The binder covered the substrate cleft of bacterial dihydrofolate reductase, a largely hydrophobic groove rimmed by charged helices and loops. It was a 63-residue minibinder whose first helix lay in that groove.

Target: MSLSLIVARASNGVIGKDNKLLWHLSDDMKWFKSCTMGHPVVMGRKTFESLPKLLPGRKHYVLTGDVTYQAPAEVNIFHTPEELLAALPEGENFIIGGGAMYRLFFPYVDKMYITEIERVYEGDTIFLDFDETEWTLISSKEGEGDIPHRFVVYEKK

Starting binder: DEIPIFYSYTMLYLLVDLADSYGIDEGAIDRHLQAIAEARSEEEYRDRMRALARYIWDELRAQ

Predicted complex (target, then binder):
Amino acid sequence: MSLSLIVARASNGVIGKDNKLLWHLSDDMKWFKSCTMGHPVVMGRKTFESLPKLLPGRKHYVLTGDVTYQAPAEVNIFHTPEELLAALPEGENFIIGGGAMYRLFFPYVDKMYITEIERVYEGDTIFLDFDETEWTLISSKEGEGDIPHRFVVYEKK
Amino acid sequence: DEIPIFYSYTMLYLLVDLADSYGIDEGAIDRHLQAIAEARSEEEYRDRMRALARYIWDELRAQ
Repeated sequence: MSLSLIVARASNGVIGKDNKLLWHLSDDMKWFKSCTMGHPVVMGRKTFESLPKLLPGRKHYVLTGDVTYQAPAEVNIFHTPEELLAALPEGENFIIGGGAMYRLFFPYVDKMYITEIERVYEGDTIFLDFDETEWTLISSKEGEGDIPHRFVVYEKK
Repeated sequence: DEIPIFYSYTMLYLLVDLADSYGIDEGAIDRHLQAIAEARSEEEYRDRMRALARYIWDELRAQ
């Protein structure tokens, strides 16, 4: 079992302002789908409740403090990070957010899929700081679009 | 107003992913995305995000 996260961030670390996305990039949206397709996805309750349908090809693992929370049988509900991690299947599993999920699960993350947006944005939501000496850059690819960006993958040393 | 949307950077990507995955009209989605990109205020942004989410919810319920 391995745990990955996927996120896009500005060069100053900003990932959002007032819960809104400050950019949208067609190839980044395709990157997100391509990376996560066929893999379990981990999310918070609010993110799950905003989905009109389940994401195809991806088993849903939802963390919520509400012990009475009910969802369809094919959705896996957990109340602590430890319970969720223990239930994750073999293979690669993706933390898809929101922001609190990144911080909560970061100690267990083996791999990071980061879209580096090469522009400064003013915002109130910052992606967590991490020690780059603990990570190996294993992939870097330039994106295409109106805003300079790169798709990078880090793996834990 | 009956479909609350948790506004986060991830939610837009998930909605577009769903729209593409379930074959919702790409032209309509592109028009919504363009309108969001052209928003000039926080209020316009939220309204246009809500419009996209509502469109996708309605289309998926019709399936």

All structures and binding outcomes here were computer predictions, not measurements. Each variant was built on and compared with the template, the best design up to that point.

## I56→L

Binder I56, in helix 3, only grazed target P52. Following I56→L, the binder was predicted to bind more weakly. The variant could not be placed reliably, so its contacts offered no explanation.

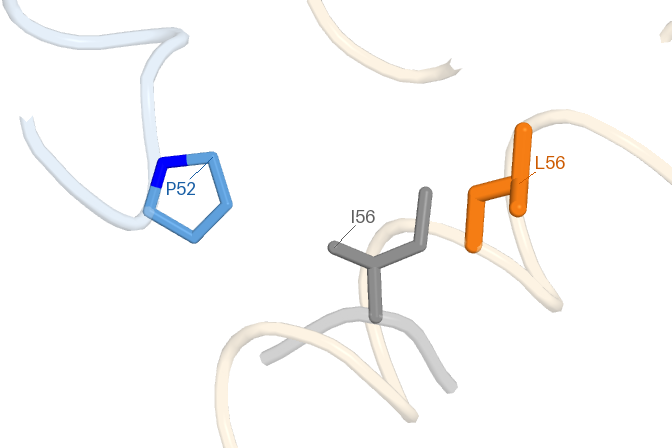
I56→L beside target P52, with the old side chain gray, the new one orange and the target blue. The close-ups each come from a single predicted structure, whose polar contacts are dashed; only those that persist from model to model count as bonds in the text.

## L33→G

In helix 2, binder L33 brushed target H24 and M29. The complex bearing L33→G was likely looser than the template's. The glycine lay near target W23, the binder shifted, and its Y13 lost a hydrogen bond to target D28. Glycine's flexibility may have unsettled the helix.

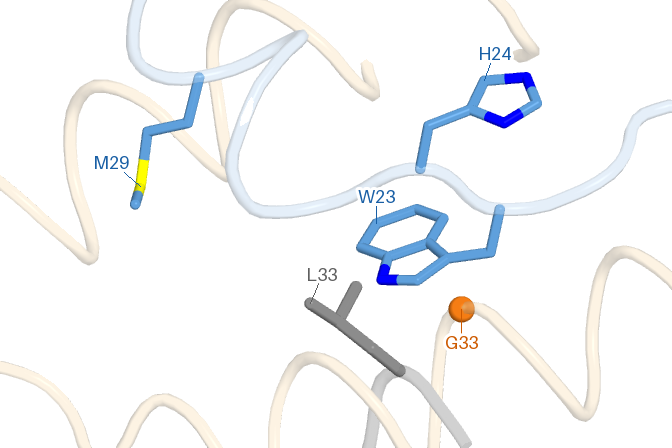
L33→G with target W23, H24 and M29.

## I5→M

Binder I5, in the opening loop, lightly touched target S50. With I5→M applied, predicted binding went down. Methionine found no steady partner, and binder M11 and D17 lost contact with target L51 and L55, respectively. The branched isoleucine may have helped position the loop.

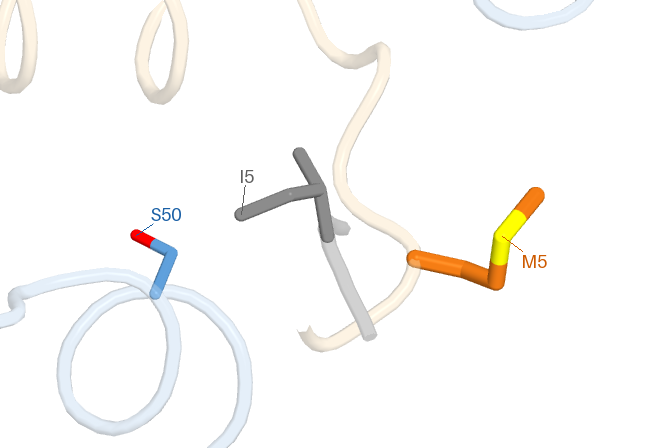
I5→M beside target S50.

## T10→I

In helix 1, binder T10 hydrogen-bonded to the backbone of target I96. The T10→I variant was predicted to bind more tightly and became the template. Isoleucine traded that bond for packing against I96, suggesting that this spot suited a nonpolar group. New hydrogen bonds also joined binder Y9 to target N19 and binder Y13 to target W23.

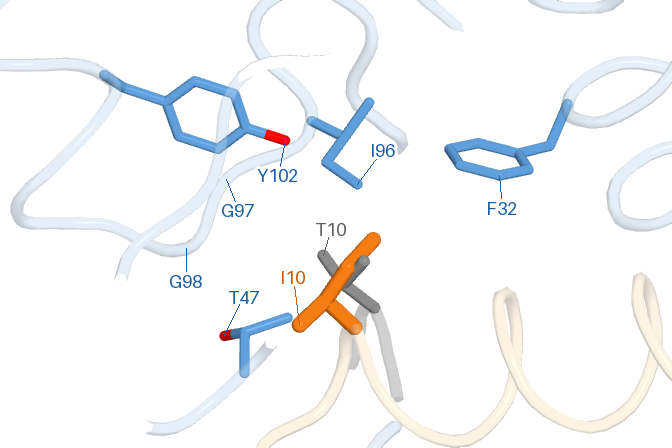
T10→I among target F32, T47, I96 and Y102.

## S8→K/D20→E

Binder S8 now just reached target N19, while binder D20 formed a salt bridge with target K33. Together, S8→K/D20→E undermined the modelled interaction. E20 kept the bridge and K8 hydrogen-bonded to target T125, but binder F6 and Y9 lost backbone bonds to target S50 and N19. Neither substitution could be blamed alone.

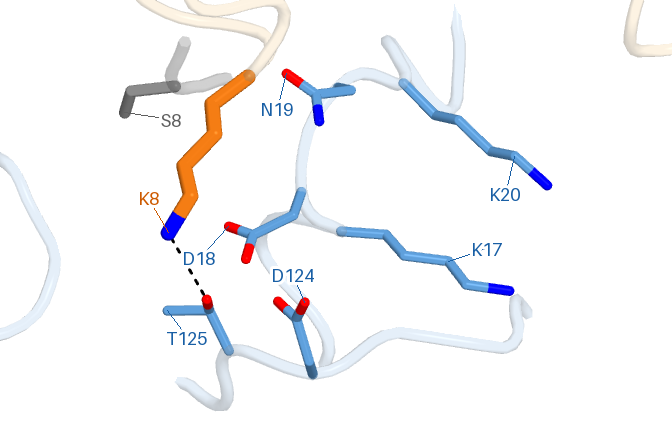
S8→K with target N19, K20, D124 and T125.

## L60→H

Binder L60, in helix 3, rested against target K53. Following L60→H, predicted binding was reduced. Histidine scarcely met K53, and binder W57 moved its contact from target P52 to K53. Leucine probably matched the lysine's hydrocarbon stem better.

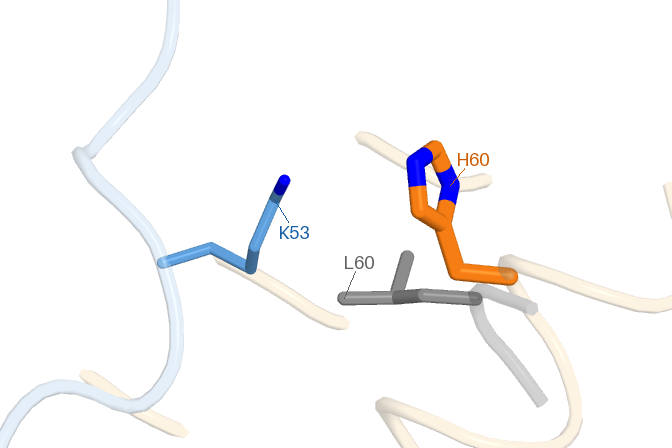
L60→H beside target K53.

## D17→N

Binder D17, in helix 1, lay against target K33 and L55 and formed a salt bridge with R58. After D17→N, the binder was predicted to bind far more weakly. No dependable bound arrangement emerged. Asparagine is similar in size but neutral, so losing the charge opposite R58 was the likely cause.

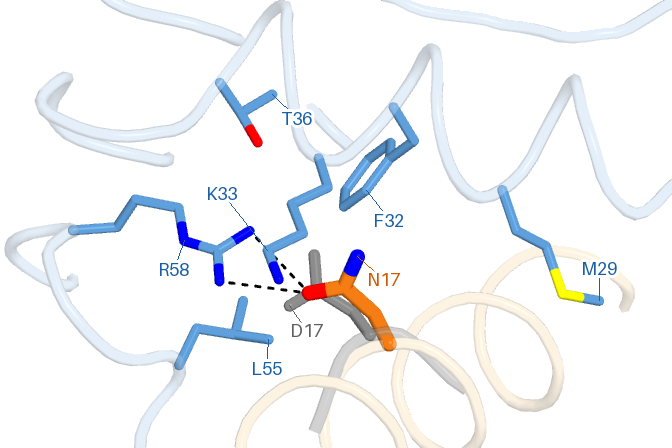
D17→N with target K33, L55 and R58.

## L18→Y

Binder L18, in helix 1, nestled against target loop residues P52, K53 and L55. The computed complex with L18→Y was looser than the template's. Tyrosine also reached target L54 and P56 and hydrogen-bonded to the K53 backbone, but binder F6, I10 and Y22 lost contacts. Accommodating the ring may have disturbed the wider fit.

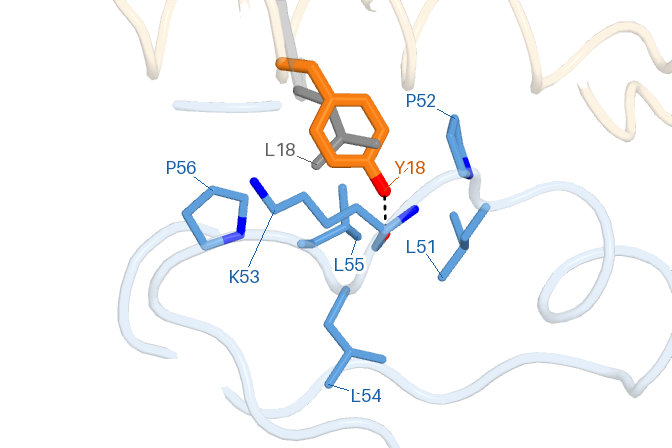
L18→Y along target residues L51 to P56.

## P4→Y/Y9→P

Binder P4 skimmed target E49 and S50. Binder Y9, at the start of helix 1, touched target I15, L21, G98 and T125 and hydrogen-bonded to N19 and G99. With P4→Y/Y9→P, predicted binding went up, and both were carried forward.

Y4 settled against target K46, E49 and S50, and P9 against target N19, K20 and L21, while binder I10 reached target F32. Proline often suits a helix's first turn and tyrosine offered the loop more surface, but their contributions were not separated here.

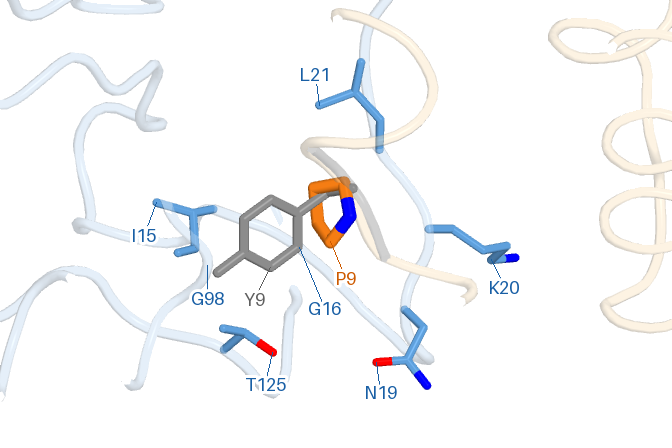
Y9→P with target I15, N19, K20 and L21.

## D30→E

Binder D30, in helix 2, had no lasting contact with the target. The D30→E variant was predicted to bind about as tightly as the template and was not kept. The longer glutamate hydrogen-bonded to target H24, perhaps gaining little over bonding to water.

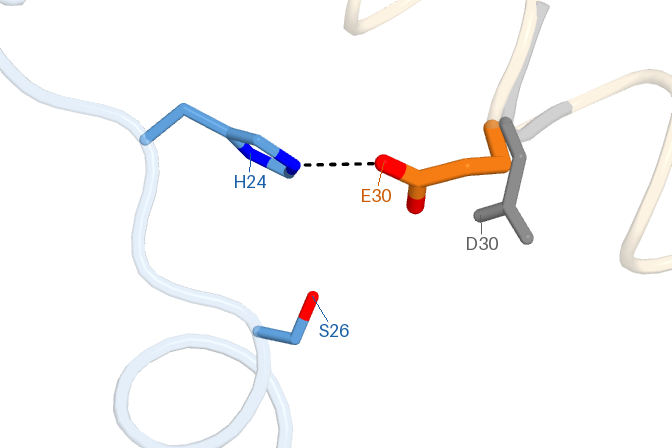
D30→E near target H24 and S26.

## L33→Q

Binder L33 still sat at the edge of target H24. L33→Q left the modelled interaction undisturbed, and leucine stayed. Glutamine made the same faint contact. Given the glycine result, the position seemed to need a helix-friendly residue more than a hydrophobic one.

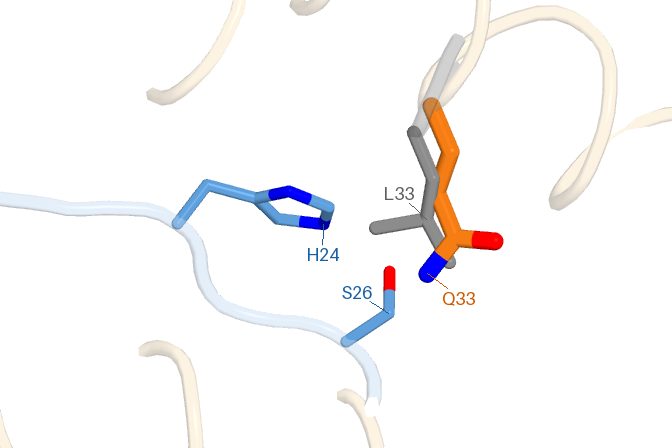
L33→Q near target H24 and S26, with the old binder overlaid on the new pose.

## L18→F

Binder L18 remained against target P52, K53 and L55. Following L18→F, computed binding was reduced. Phenylalanine kept those partners, but binder D17 lost contact with target L55. As with tyrosine, the aromatic ring was probably too bulky.

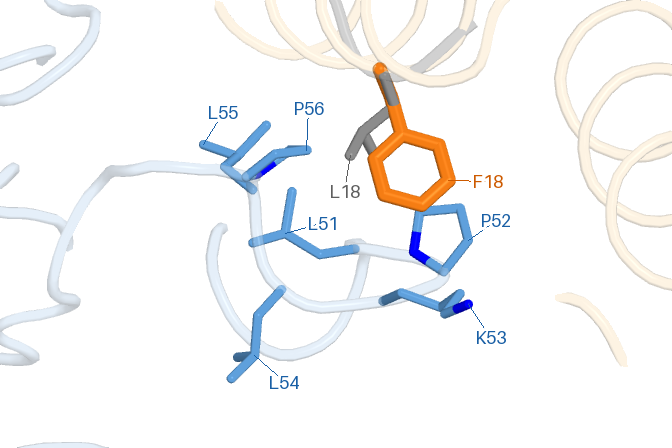
L18→F with target P52, K53 and L55.

## Y7→F

Binder Y7, in the opening loop, made only glancing contact with target N19. After Y7→F, the binder was expected to bind about as strongly as before, so the template stood. Phenylalanine sat similarly, suggesting that the hydroxyl added little.

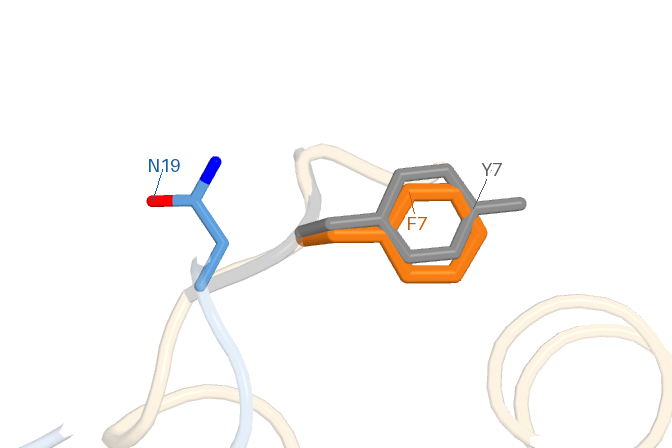
Y7→F beside target N19.

## Y4→N/F6→L

Binder Y4 covered target K46, E49 and S50, while binder F6 leaned on K46 and made a backbone hydrogen bond to S50. The complex bearing Y4→N/F6→L was predicted to be about as tight as the template's, and the pair was set aside.

N4 only brushed E49 and S50, whereas L6 kept the old contacts and added target T47. Neither ring seemed essential, although one substitution could have offset the other.

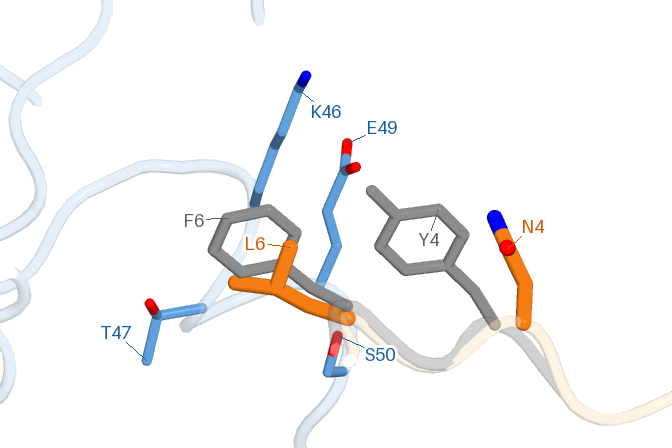
Y4→N/F6→L with target K46, T47, E49 and S50.

## V16→F

Binder V16, in helix 1, contacted target M29. With V16→F, predicted binding stayed flat, and valine was retained. The ring reached target K30 as well as M29, so there was apparently room for bulk but little reward.

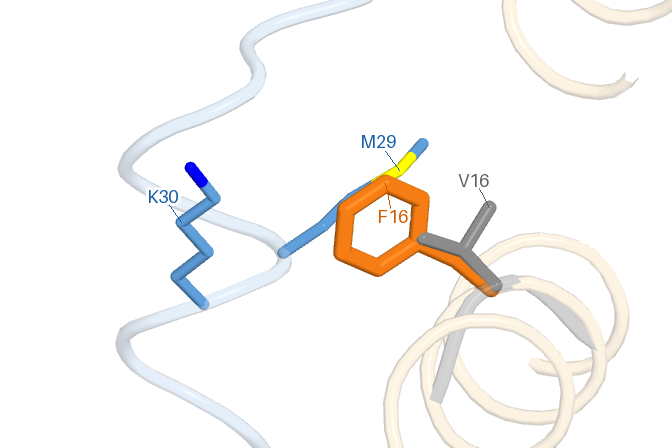
V16→F against target M29 and K30.

## Y13→L

Binder Y13, in helix 1, sat among target L21, D28, M29 and F32, hydrogen-bonding to W23 and D28. The Y13→L variant was predicted to bind far less tightly. Leucine still touched D28, M29 and F32 but lost L21 and the hydrogen bonds, and binder F6 and S8 lost their backbone bonds to the target. This pocket probably needed tyrosine's combination of a broad ring and a polar tip.

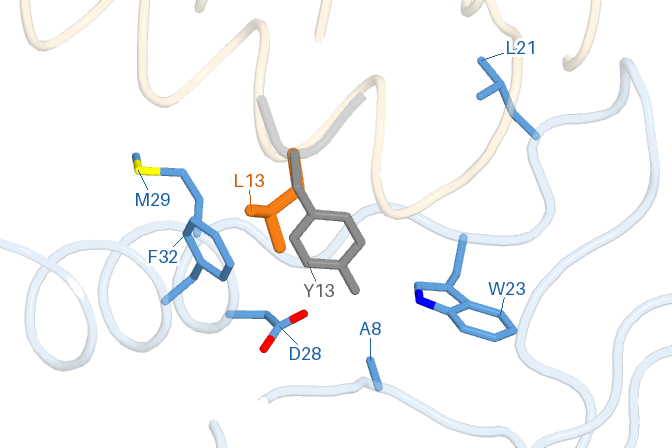
Y13→L among target L21, W23, D28, M29 and F32.

## I5→N

Binder I5 was still only just touching target S50. I5→N weakened the modelled interaction. N5 made a backbone hydrogen bond to S50, but binder F6 lost its own, along with its contact to target K46. Like the methionine result, this suggested that isoleucine helped shape the loop.

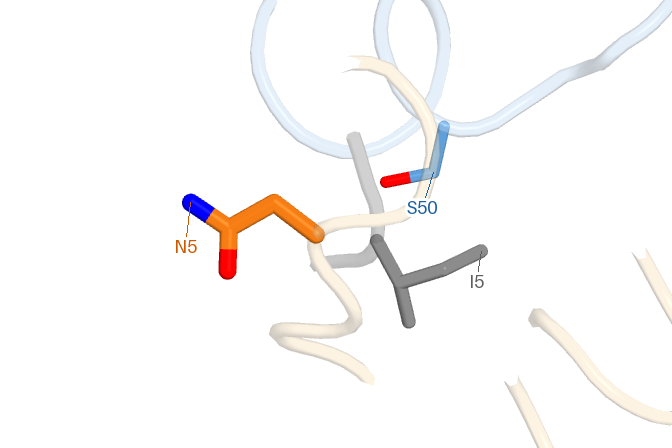
I5→N next to target S50.

## E42→N

Binder E42, in helix 3, lay just within reach of target D18. Following E42→N, predicted binding was enhanced, and the substitution was kept. Asparagine rested against D18 and hydrogen-bonded to both it and target K20. A neutral amide probably avoided repulsion from the acid while still pairing with the lysine.

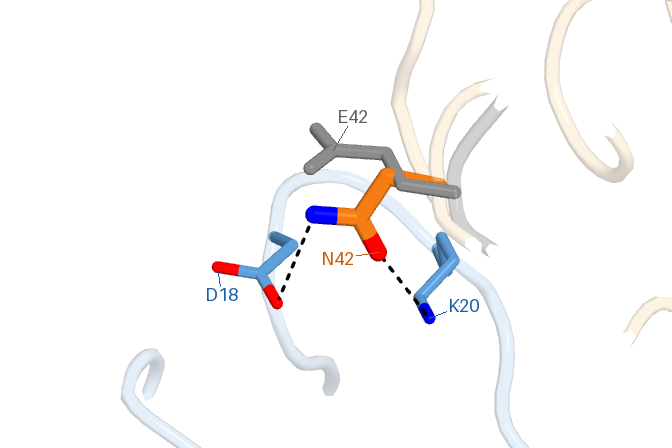
E42→N with target D18 and K20.

## What this target wanted

The best design carried P4→Y/Y9→P/T10→I/E42→N. It was predicted to bind far better than the starting binder, with a confidently modelled interface.

Final binder: DEIYIFYSPIMLYLLVDLADSYGIDEGAIDRHLQAIAEARSNEEYRDRMRALARYIWDELRAQ

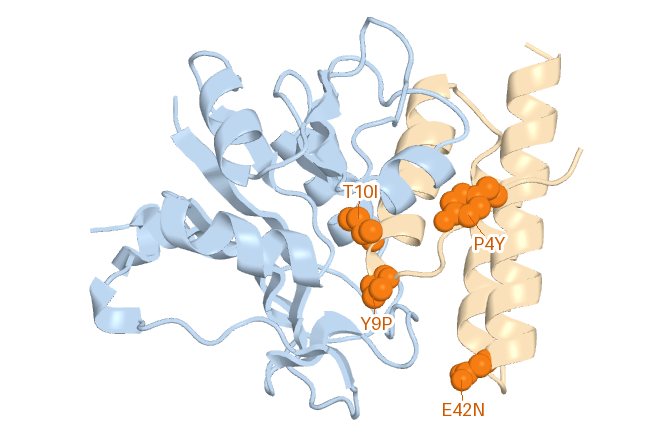
The final complex, with the target pale blue, the binder pale orange and the substituted side chains as orange spheres.

The predictions favored a binder anchored through helix 1, above all by a tyrosine at position 13 bonding to target W23 and D28, and an aspartate at 17 opposite target R58. They preferred aliphatic side chains nearby: isoleucine at 10 against target F32 and I96, and leucine at 18 against the target's P52 to L55 loop. Binder M11, L14, L15 and Y22 added packing but were never varied.

At the rim, the predictions favored asparagine at binder position 42, leucine at 60, isoleucines at 5 and 56, and proline at 9, introduced together with tyrosine at 4. The backbone bond from binder position 6 to target S50 looked worth preserving, since several variants with weaker predicted binding had lost it.

The changes they disfavored most were neutralizing binder D17 and swapping binder Y13 for leucine. Aromatic rings at 18 and glycine at 33 also fared poorly, while extra contacts from positions 16 and 30 brought no predicted gain.